# Minibinder variants against a bacterial J domain-containing protein

The target is a bacterial J domain-containing protein.

Target sequence: MKLPENRSPSREEVEWARKFLGLGQCATLSEIKRAFHNLAKRYHPDKCTEEKEKCEEKMRELNKAYEIILLFLAGYRYCFDAKTAQEEQWDQWKQRFFEDFII

Starting binder sequence: SILREFIRLIDAGDPDAIAAYAREQYDRLLGSDDDSEEADQAIDIAFSAMFVVRFSQIEGGPDPAYNRAMELIKEKARRVIRNN

The two are predicted to dock like this:
């Protein structure tokens, strides 16, 4: 799947993706991963019990939701008025985020 | 094994190769009947690797956070190998 242009997703896109994944207003990274895996297994061509065309549409929507959530998480930005402190917070946030995401 | 190949590819340091292998294994494992804990962990590792590569692409390429994340993925892969 081709990633969209490197842009922040709209509020409406993120809300759609959240609802599609069945997430609450707050979710851990583990919950996001599990939601994606559960839907991916359900709509995988070899496992799908619904009509083939519906399963294919759901898989396309799932991939779109994945890209939206990825852009949302990766596109997070801070204002750099306090330049050095803001850059350190962003680096620390990225490291913590990856630790939580992988663990 | 899948997990040893992930470790080798991460050591080789080519993000595109890592992501391509991860996509291939993720799609294959999701379609398989293997519901073992090792398969579930391999699915999670493949997803994490794809995500980390794409995250780094949006952020302008590999940086220290990318390198740390790849070390964490290797550590997880080694742990799964030891436990299975």
């Amino acid at each position: 799947m081709k990633l969209p242009e490197n842009r922040s997703p709209s509020r409406e896109e993120v809300e759609w993706a959240r609802k599609f994944l069945g997430l609450g207003q707050c979710a851990t990274l583990s919950e996001i991963k599990r939601a994606f895996h559960n839907l991916a297994k359900r709509y995988h061509p070899d496992k799908c019990t619904e009509e083939k065309e519906k399963c294919e549409e759901k898989m396309r929507e799932l991939n779109k939701a994945y890209e939206i959530i990825l852009l949302f998480l990766a596109g997070y930005r801070y204002c750099f008025d306090a330049k050095t402190a803001q850059e350190e917070q962003w680096d620390q946030w990225k490291q913590r985020f990856f630790e939580d995401f992988i663990i | 094994s899948i997990l040893r190949e992930f470790i080798r590819l991460i050591d080789a340091g080519d993000p595109d190769a890592i992501a391509a292998y991860a996509r291939e294994q993720y799609d294959r494992l999701l379609g398989s009947d293997d519901d073992s804990e090792e398969a579930d962990q391999a699915i999670d590792i493949a997803f994490s690797a794809m995500f980390v590569v794409r995250f780094s692409q949006i952020e302008g390429g590999p940086d220290p956070a990318y390198n740390r994340a790849m070390e964490l993925i290797k550590e997880k892969a080694r742990r799964v190998i030891r436990n299975n």

All structures and binding effects described here were computed, not measured.

## The binder's helices 3 and 4

The first variant, A69S, changed a binder helix 4 alanine that rested against the target's Phe98. Predicted binding was essentially unchanged, and the starting design remained the baseline. Serine kept the contact, suggesting that a small polar side chain also fits here.

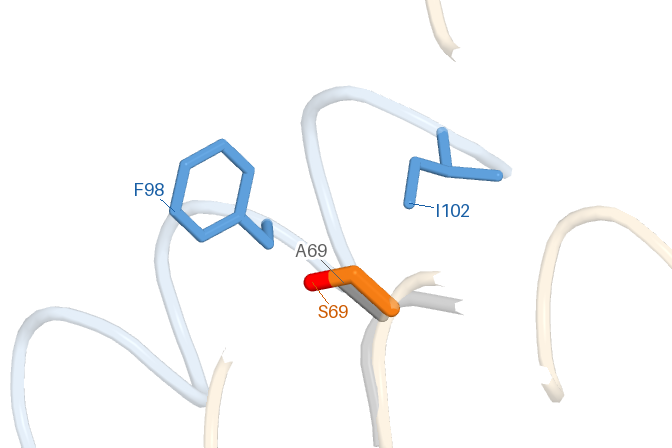
A69S near the target's Phe98 and Ile102, with the old side chain gray, the new one orange and target residues blue. Here and below, any dashes link polar atoms that lie close in one sampled model; the text goes by what most predictions agree on, which may be fewer bonds.

F47S+F55W altered helix 3, where Phe47 touched the target's Lys33, Phe36, His37, Tyr66 and Phe101, and Phe55 touched its Ala74, Lys94, Phe97 and Phe98. The pair was predicted to weaken binding. No reliable placement of the binder emerged. Serine may have left a cavity, or tryptophan may have crowded its site.

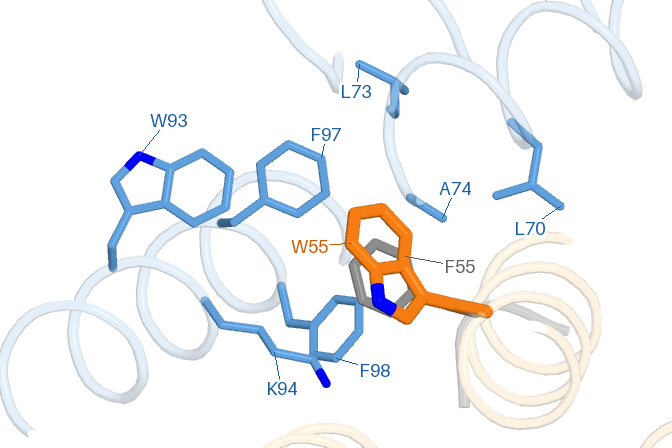
F55W among the target's Ala74, Lys94, Phe97 and Phe98.

## Helix 2 and the neighboring face of helix 3

L30A shortened a helix 2 leucine lying against the target's Ala40 and Lys41. It was predicted to strengthen binding and became the baseline. Alanine kept those contacts and added a backbone hydrogen bond to the target's Lys47. The binder's Tyr26 also reached the target's Ala40, and its Asp44 hydrogen-bonded to the target's His37. The smaller side chain probably let the helix settle closer.

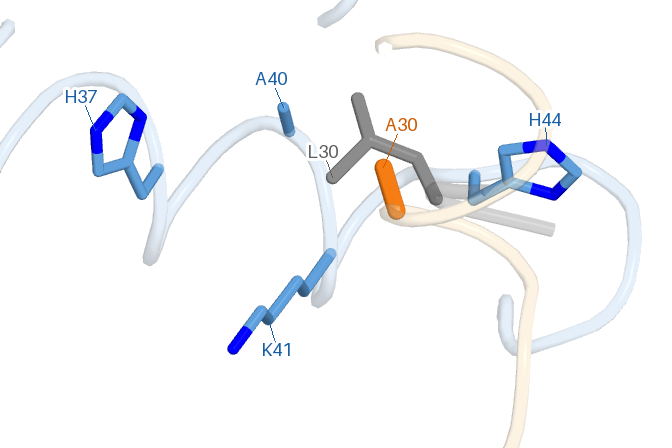
L30A beside the target's Ala40 and Lys41.

D44E+F55Y lengthened the aspartate that formed a salt bridge with the target's Lys33 and a hydrogen bond with His37. It also added a hydroxyl to the binder's Phe55, near the target's Phe97 and Phe98. This variant scored far below the baseline, and its bound position was uncertain. Either a displaced carboxylate or a hydroxyl buried without a partner could have been responsible.

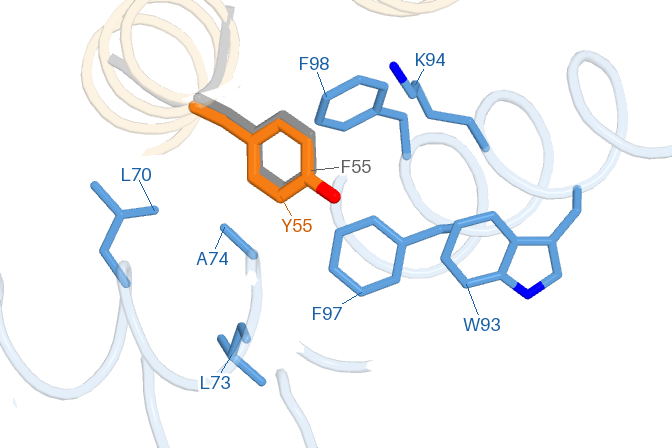
F55Y near the target's Lys94, Phe97 and Phe98.

Y26N replaced the helix 2 tyrosine that hydrogen-bonded to the target's His37 and lay against both His37 and Ala40. Predicted binding weakened sharply. The complex could not be modelled with confidence, but asparagine was probably too short to supply the ring's surface and the hydroxyl's reach.

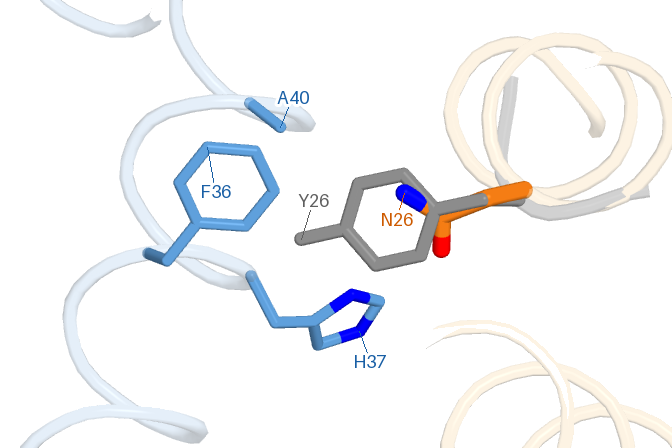
Y26N beside the target's Phe36, His37 and Ala40.

In I43N+Y66V, the binder's Ile43 had only grazed the target's His37 and Lys41, and the binder's Tyr66, in helix 4, had brushed the target's Phe98. The variant was predicted to bind much worse. Asn43 hydrogen-bonded to His37 and Val66 met Phe98, but the binder's Ala30, Asp40 and Asp44 lost their polar links to the target's Lys47, Lys41 and His37, respectively. The new contacts apparently did not compensate, though neither mutation could be singled out.

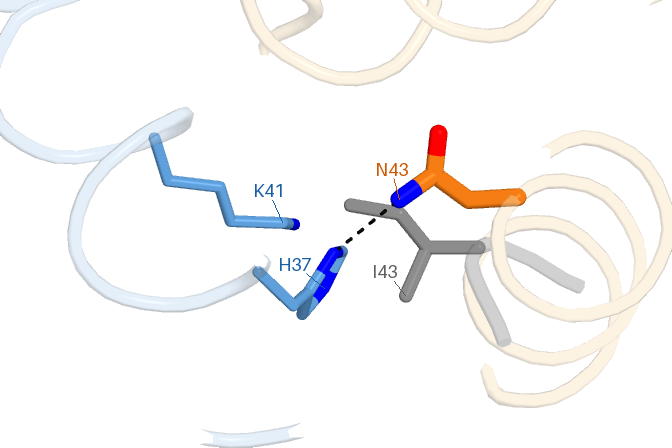
I43N next to the target's His37 and Lys41.

## The middle of helix 3

F51V+A65V changed Phe51, nestled among the target's Tyr66, Leu70, Leu73, Phe97 and Phe101, and helix 4's Ala65, which touched the target's Lys94 and Phe98. The result scored far below the baseline. Val51 retained only Leu70 and Phe101, while Val65 added the target's Gln95. An underfilled hydrophobic pocket was a plausible cause, although Val65 may have contributed.

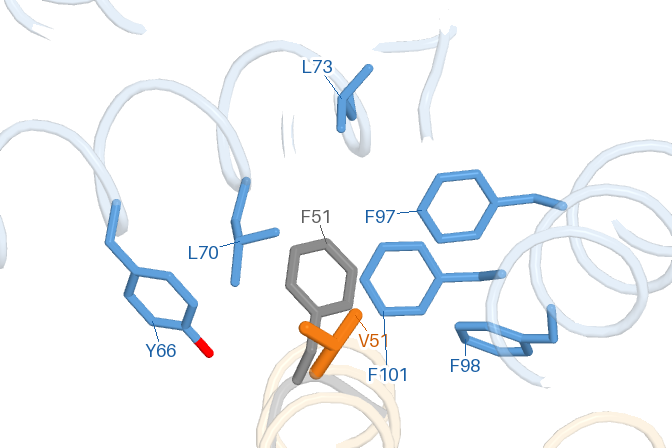
F51V among the target's Tyr66, Leu70, Leu73, Phe97 and Phe101.

S48W put tryptophan in place of a serine in faint contact with the target's Lys33, Phe101 and Ile102. It was predicted to weaken binding greatly. No dependable complex resulted, perhaps because the large, rigid indole could not fit between the helices.

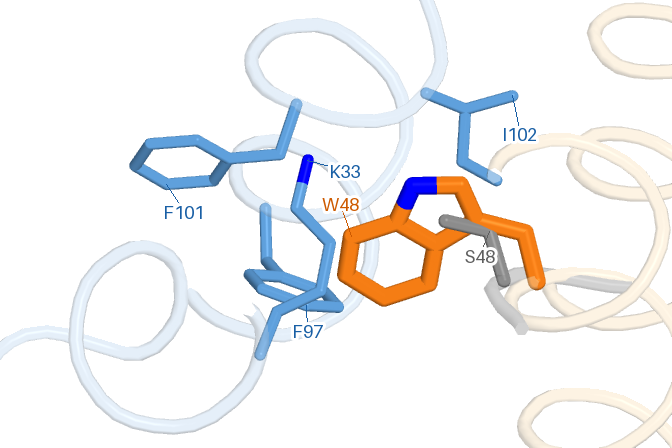
S48W near the target's Lys33, Phe101 and Ile102.

R54I removed an arginine that formed a salt bridge with the target's Glu67 and leaned on Leu70. This variant was predicted to bind far worse, and its placement was unresolved. A short, branched hydrocarbon may suit this partly polar site less well than a long, flexible, charged side chain.

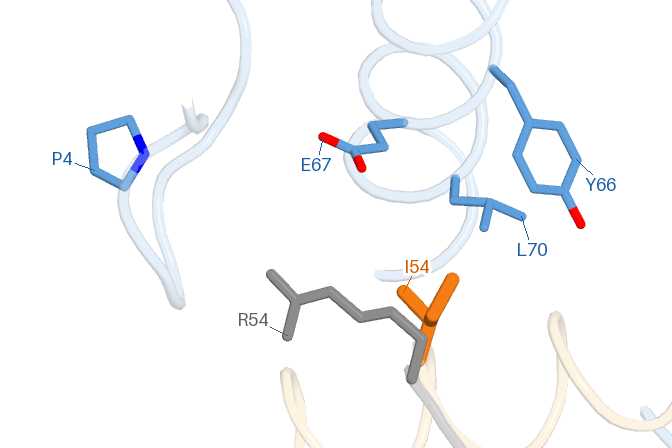
R54I near the target's Tyr66, Glu67 and Leu70.

## Beside the target's His37 and Lys41

I43V trimmed the binder isoleucine that lightly touched the target's His37 and Lys41. It scored below the baseline. Valine contacted His37, and the binder's Asp33 gained a salt bridge to the target's Lys47, but the hydrogen bonds from the binder's Ala30 and Asp44 disappeared. The shorter side chain may have shifted how this edge seated.

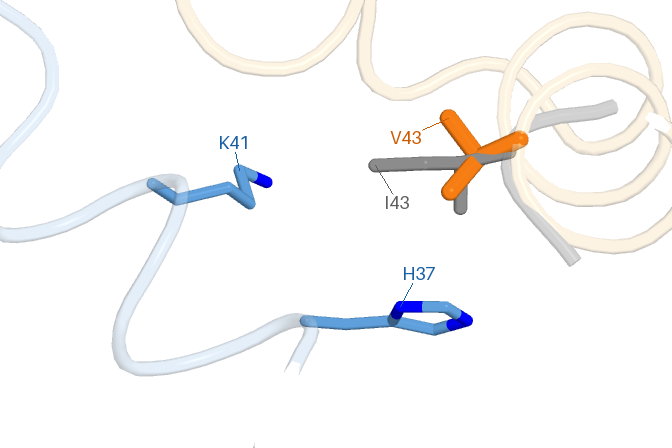
I43V beside the target's His37 and Lys41.

I43M exchanged the same loosely engaged isoleucine for methionine. Binding was predicted to strengthen, and the mutation joined L30A in the baseline. Met43 lay against both His37 and Lys41 of the target. Its longer, unbranched chain probably spanned a gap that isoleucine and valine could not.

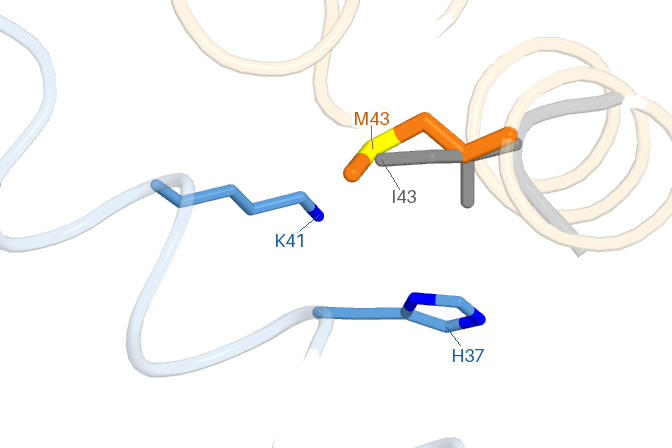
I43M beside the target's His37 and Lys41.

## Helix 3 along the target's aromatic surface

A30L+F55Q restored leucine where alanine had touched the target's Ala40 and Lys41 and hydrogen-bonded to Lys47. It also replaced the binder's Phe55, then contacting the target's Ala74, Trp90, Trp93, Lys94, Phe97 and Phe98. The combination scored far below the baseline. Leu30 reached the target's His44 but lost the Lys47 bond, and the binder's Met43 and Asp44 lost their His37 contacts. Gln55 touched only the target's Leu70 and Phe98. Undoing L30A probably cost something, and an amide in hydrophobic surroundings may have added to the loss.

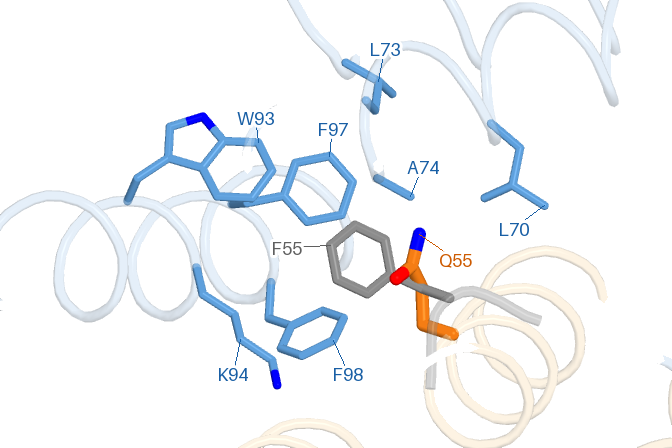
F55Q among the target's Leu70, Ala74, Phe97 and Phe98.

S48N enlarged the serine, which by then rested against the target's Phe101. The variant scored about level with the baseline and was not retained. Asparagine hydrogen-bonded to the target's Lys33 and the backbone of Ile102. The binder's Asp44 and Phe55 lost packing against the target's Lys33 and Trp90, respectively, possibly cancelling the gain.

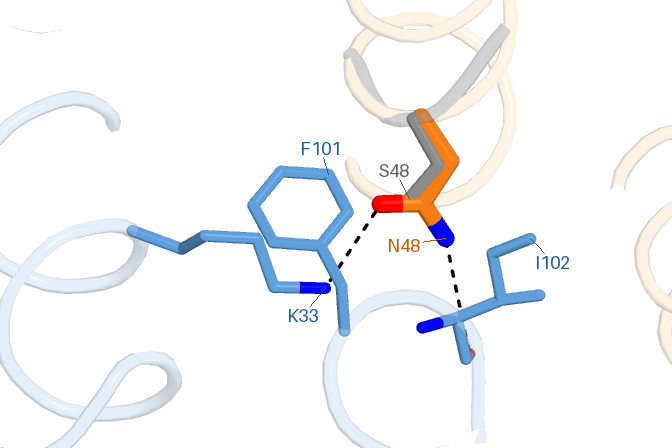
S48N near the target's Lys33, Phe101 and Ile102.

F55M replaced the ring lying among the target's Ala74, Trp90, Trp93, Lys94, Phe97 and Phe98. Predicted binding hardly moved, so Phe55 stayed. Methionine touched only the target's Leu70 and Ala74, and the binder's Glu59 lost its hydrogen bond to Trp90. The contacts did not explain this tolerance, but a flexible hydrophobic side chain seemed sufficient.

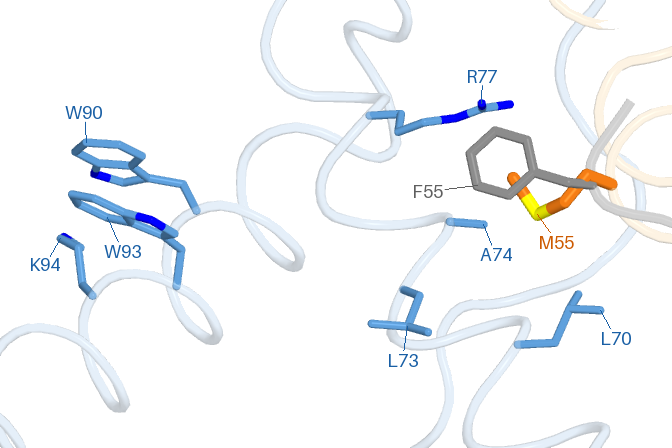
F55M near the target's Leu70, Ala74, Trp90 and Trp93.

S48M swapped the serine beside the target's Phe101 for methionine. It was predicted to bind about as well, leaving the baseline unchanged. Met48 touched the target's Phe101 and Ile102, and the binder's Leu72 reached Ile103. Flexibility may have let methionine fit where tryptophan apparently could not.

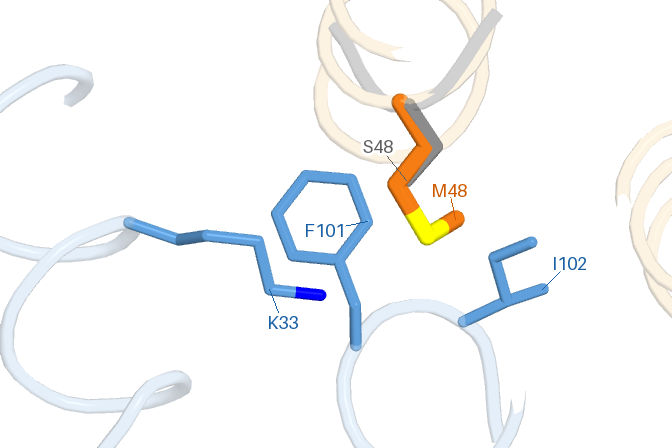
S48M near the target's Lys33, Phe101 and Ile102.

## The end of helix 3

R54K+E59T changed Arg54, which paired with the target's Glu67 and touched Leu70, and Glu59, which hydrogen-bonded to the target's Trp90 and formed a salt bridge with Lys94. The pair was predicted to strengthen binding and was carried forward. Lys54 kept only the Leu70 contact, Thr59 lay against the target's Ala74 and Trp90, and the binder's Ser48 gained a hydrogen bond to the target's Lys33. Both salt bridges were thus dispensable in this combination. Snugger packing may have outweighed them, though neither mutation was tested alone.

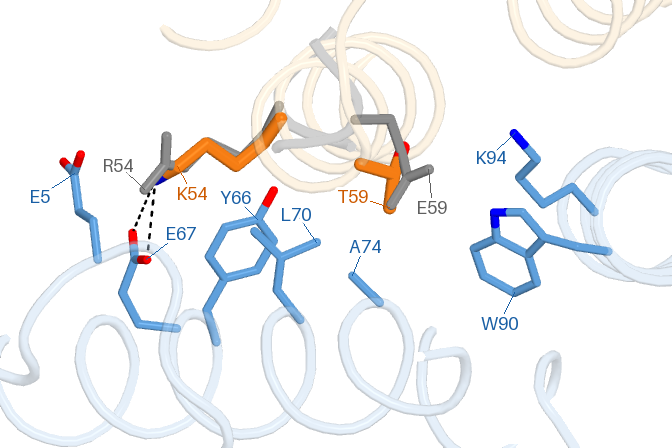
R54K+E59T near the target's Glu67, Leu70, Ala74, Trp90 and Lys94.

## The pocket around the binder's Phe51

F51I replaced the ring seated among the target's Tyr66, Leu70, Leu73, Phe97 and Phe101. It scored far below the baseline. Isoleucine missed Leu73 and Phe97, and the binder's Ser48 lost the target's Lys33 and Phe101. As a single mutation, it suggested that this pocket needs phenylalanine's size and flat shape as well as its hydrophobicity.

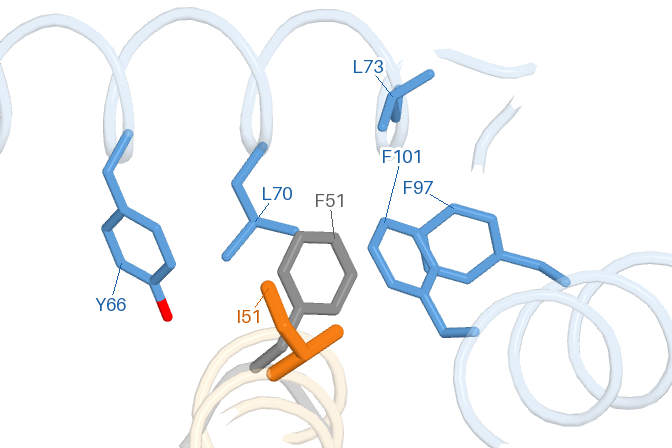
F51I among the target's Tyr66, Leu70, Leu73, Phe97 and Phe101.

S48F+F51M changed that same ring along with Ser48, which hydrogen-bonded to the target's Lys33 and touched Phe101. The variant was predicted to bind much worse. Phe48 met the target's Phe98 and Phe101. Met51 touched the target's Leu70 and Phe97 and made a backbone hydrogen bond with Tyr66, but missed Leu73 and Phe101. The binder's Asp40 also lost its salt bridge to the target's Lys41. Crowding at position 48, poorer filling at 51, or both could account for the outcome.

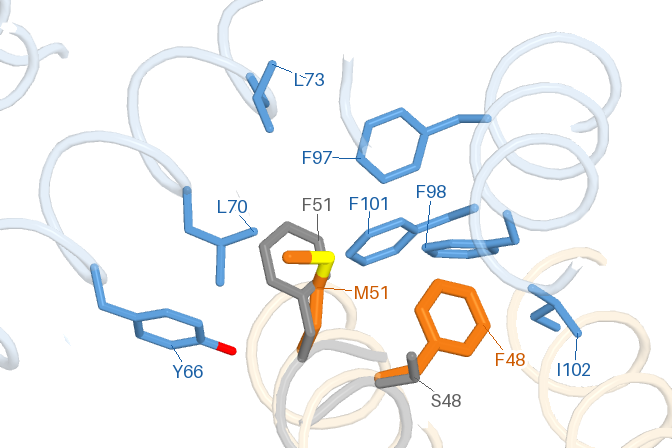
S48F+F51M near the target's Tyr66, Leu70, Phe97, Phe98 and Phe101.

## What the predictions favor

The best design, L30A+I43M+R54K+E59T, scored far above the starting binder and had a confidently modelled interface.

Final binder sequence: SILREFIRLIDAGDPDAIAAYAREQYDRLAGSDDDSEEADQAMDIAFSAMFVVKFSQITGGPDPAYNRAMELIKEKARRVIRNN

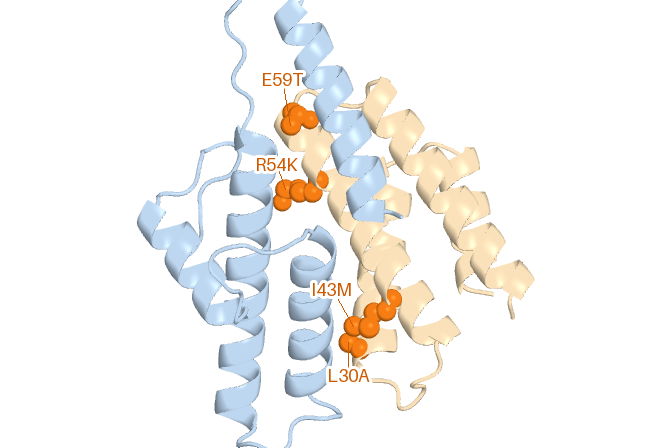
The final complex, with the target pale blue, the binder pale orange and side chains that differ from the start as orange spheres.

The predictions favored a hydrophobic face on the binder's helix 3, with Phe51 filling the pocket of the target's Tyr66, Leu70, Leu73, Phe97 and Phe101. The binder's Phe47 and Phe55 flanked it, and methionine was tolerated at 55. Helix 4 extended the coverage to the target's Phe98 and Ile102.

Around the target's His37, they favored the binder's Tyr26 and Asp44 as hydrogen-bond partners, a small alanine at 30 and a long, flexible methionine at 43. Lys54 and Thr59 were favored as a pair, while position 48 accepted serine, asparagine or methionine.

They argued against a smaller aliphatic residue at binder position 51, asparagine at 26, valine at 43, tryptophan at 48 and isoleucine at 54. Serine at 47, aspartate's replacement by glutamate at 44, and tryptophan, tyrosine or glutamine at 55 also deserve caution, although each was tested only alongside another mutation.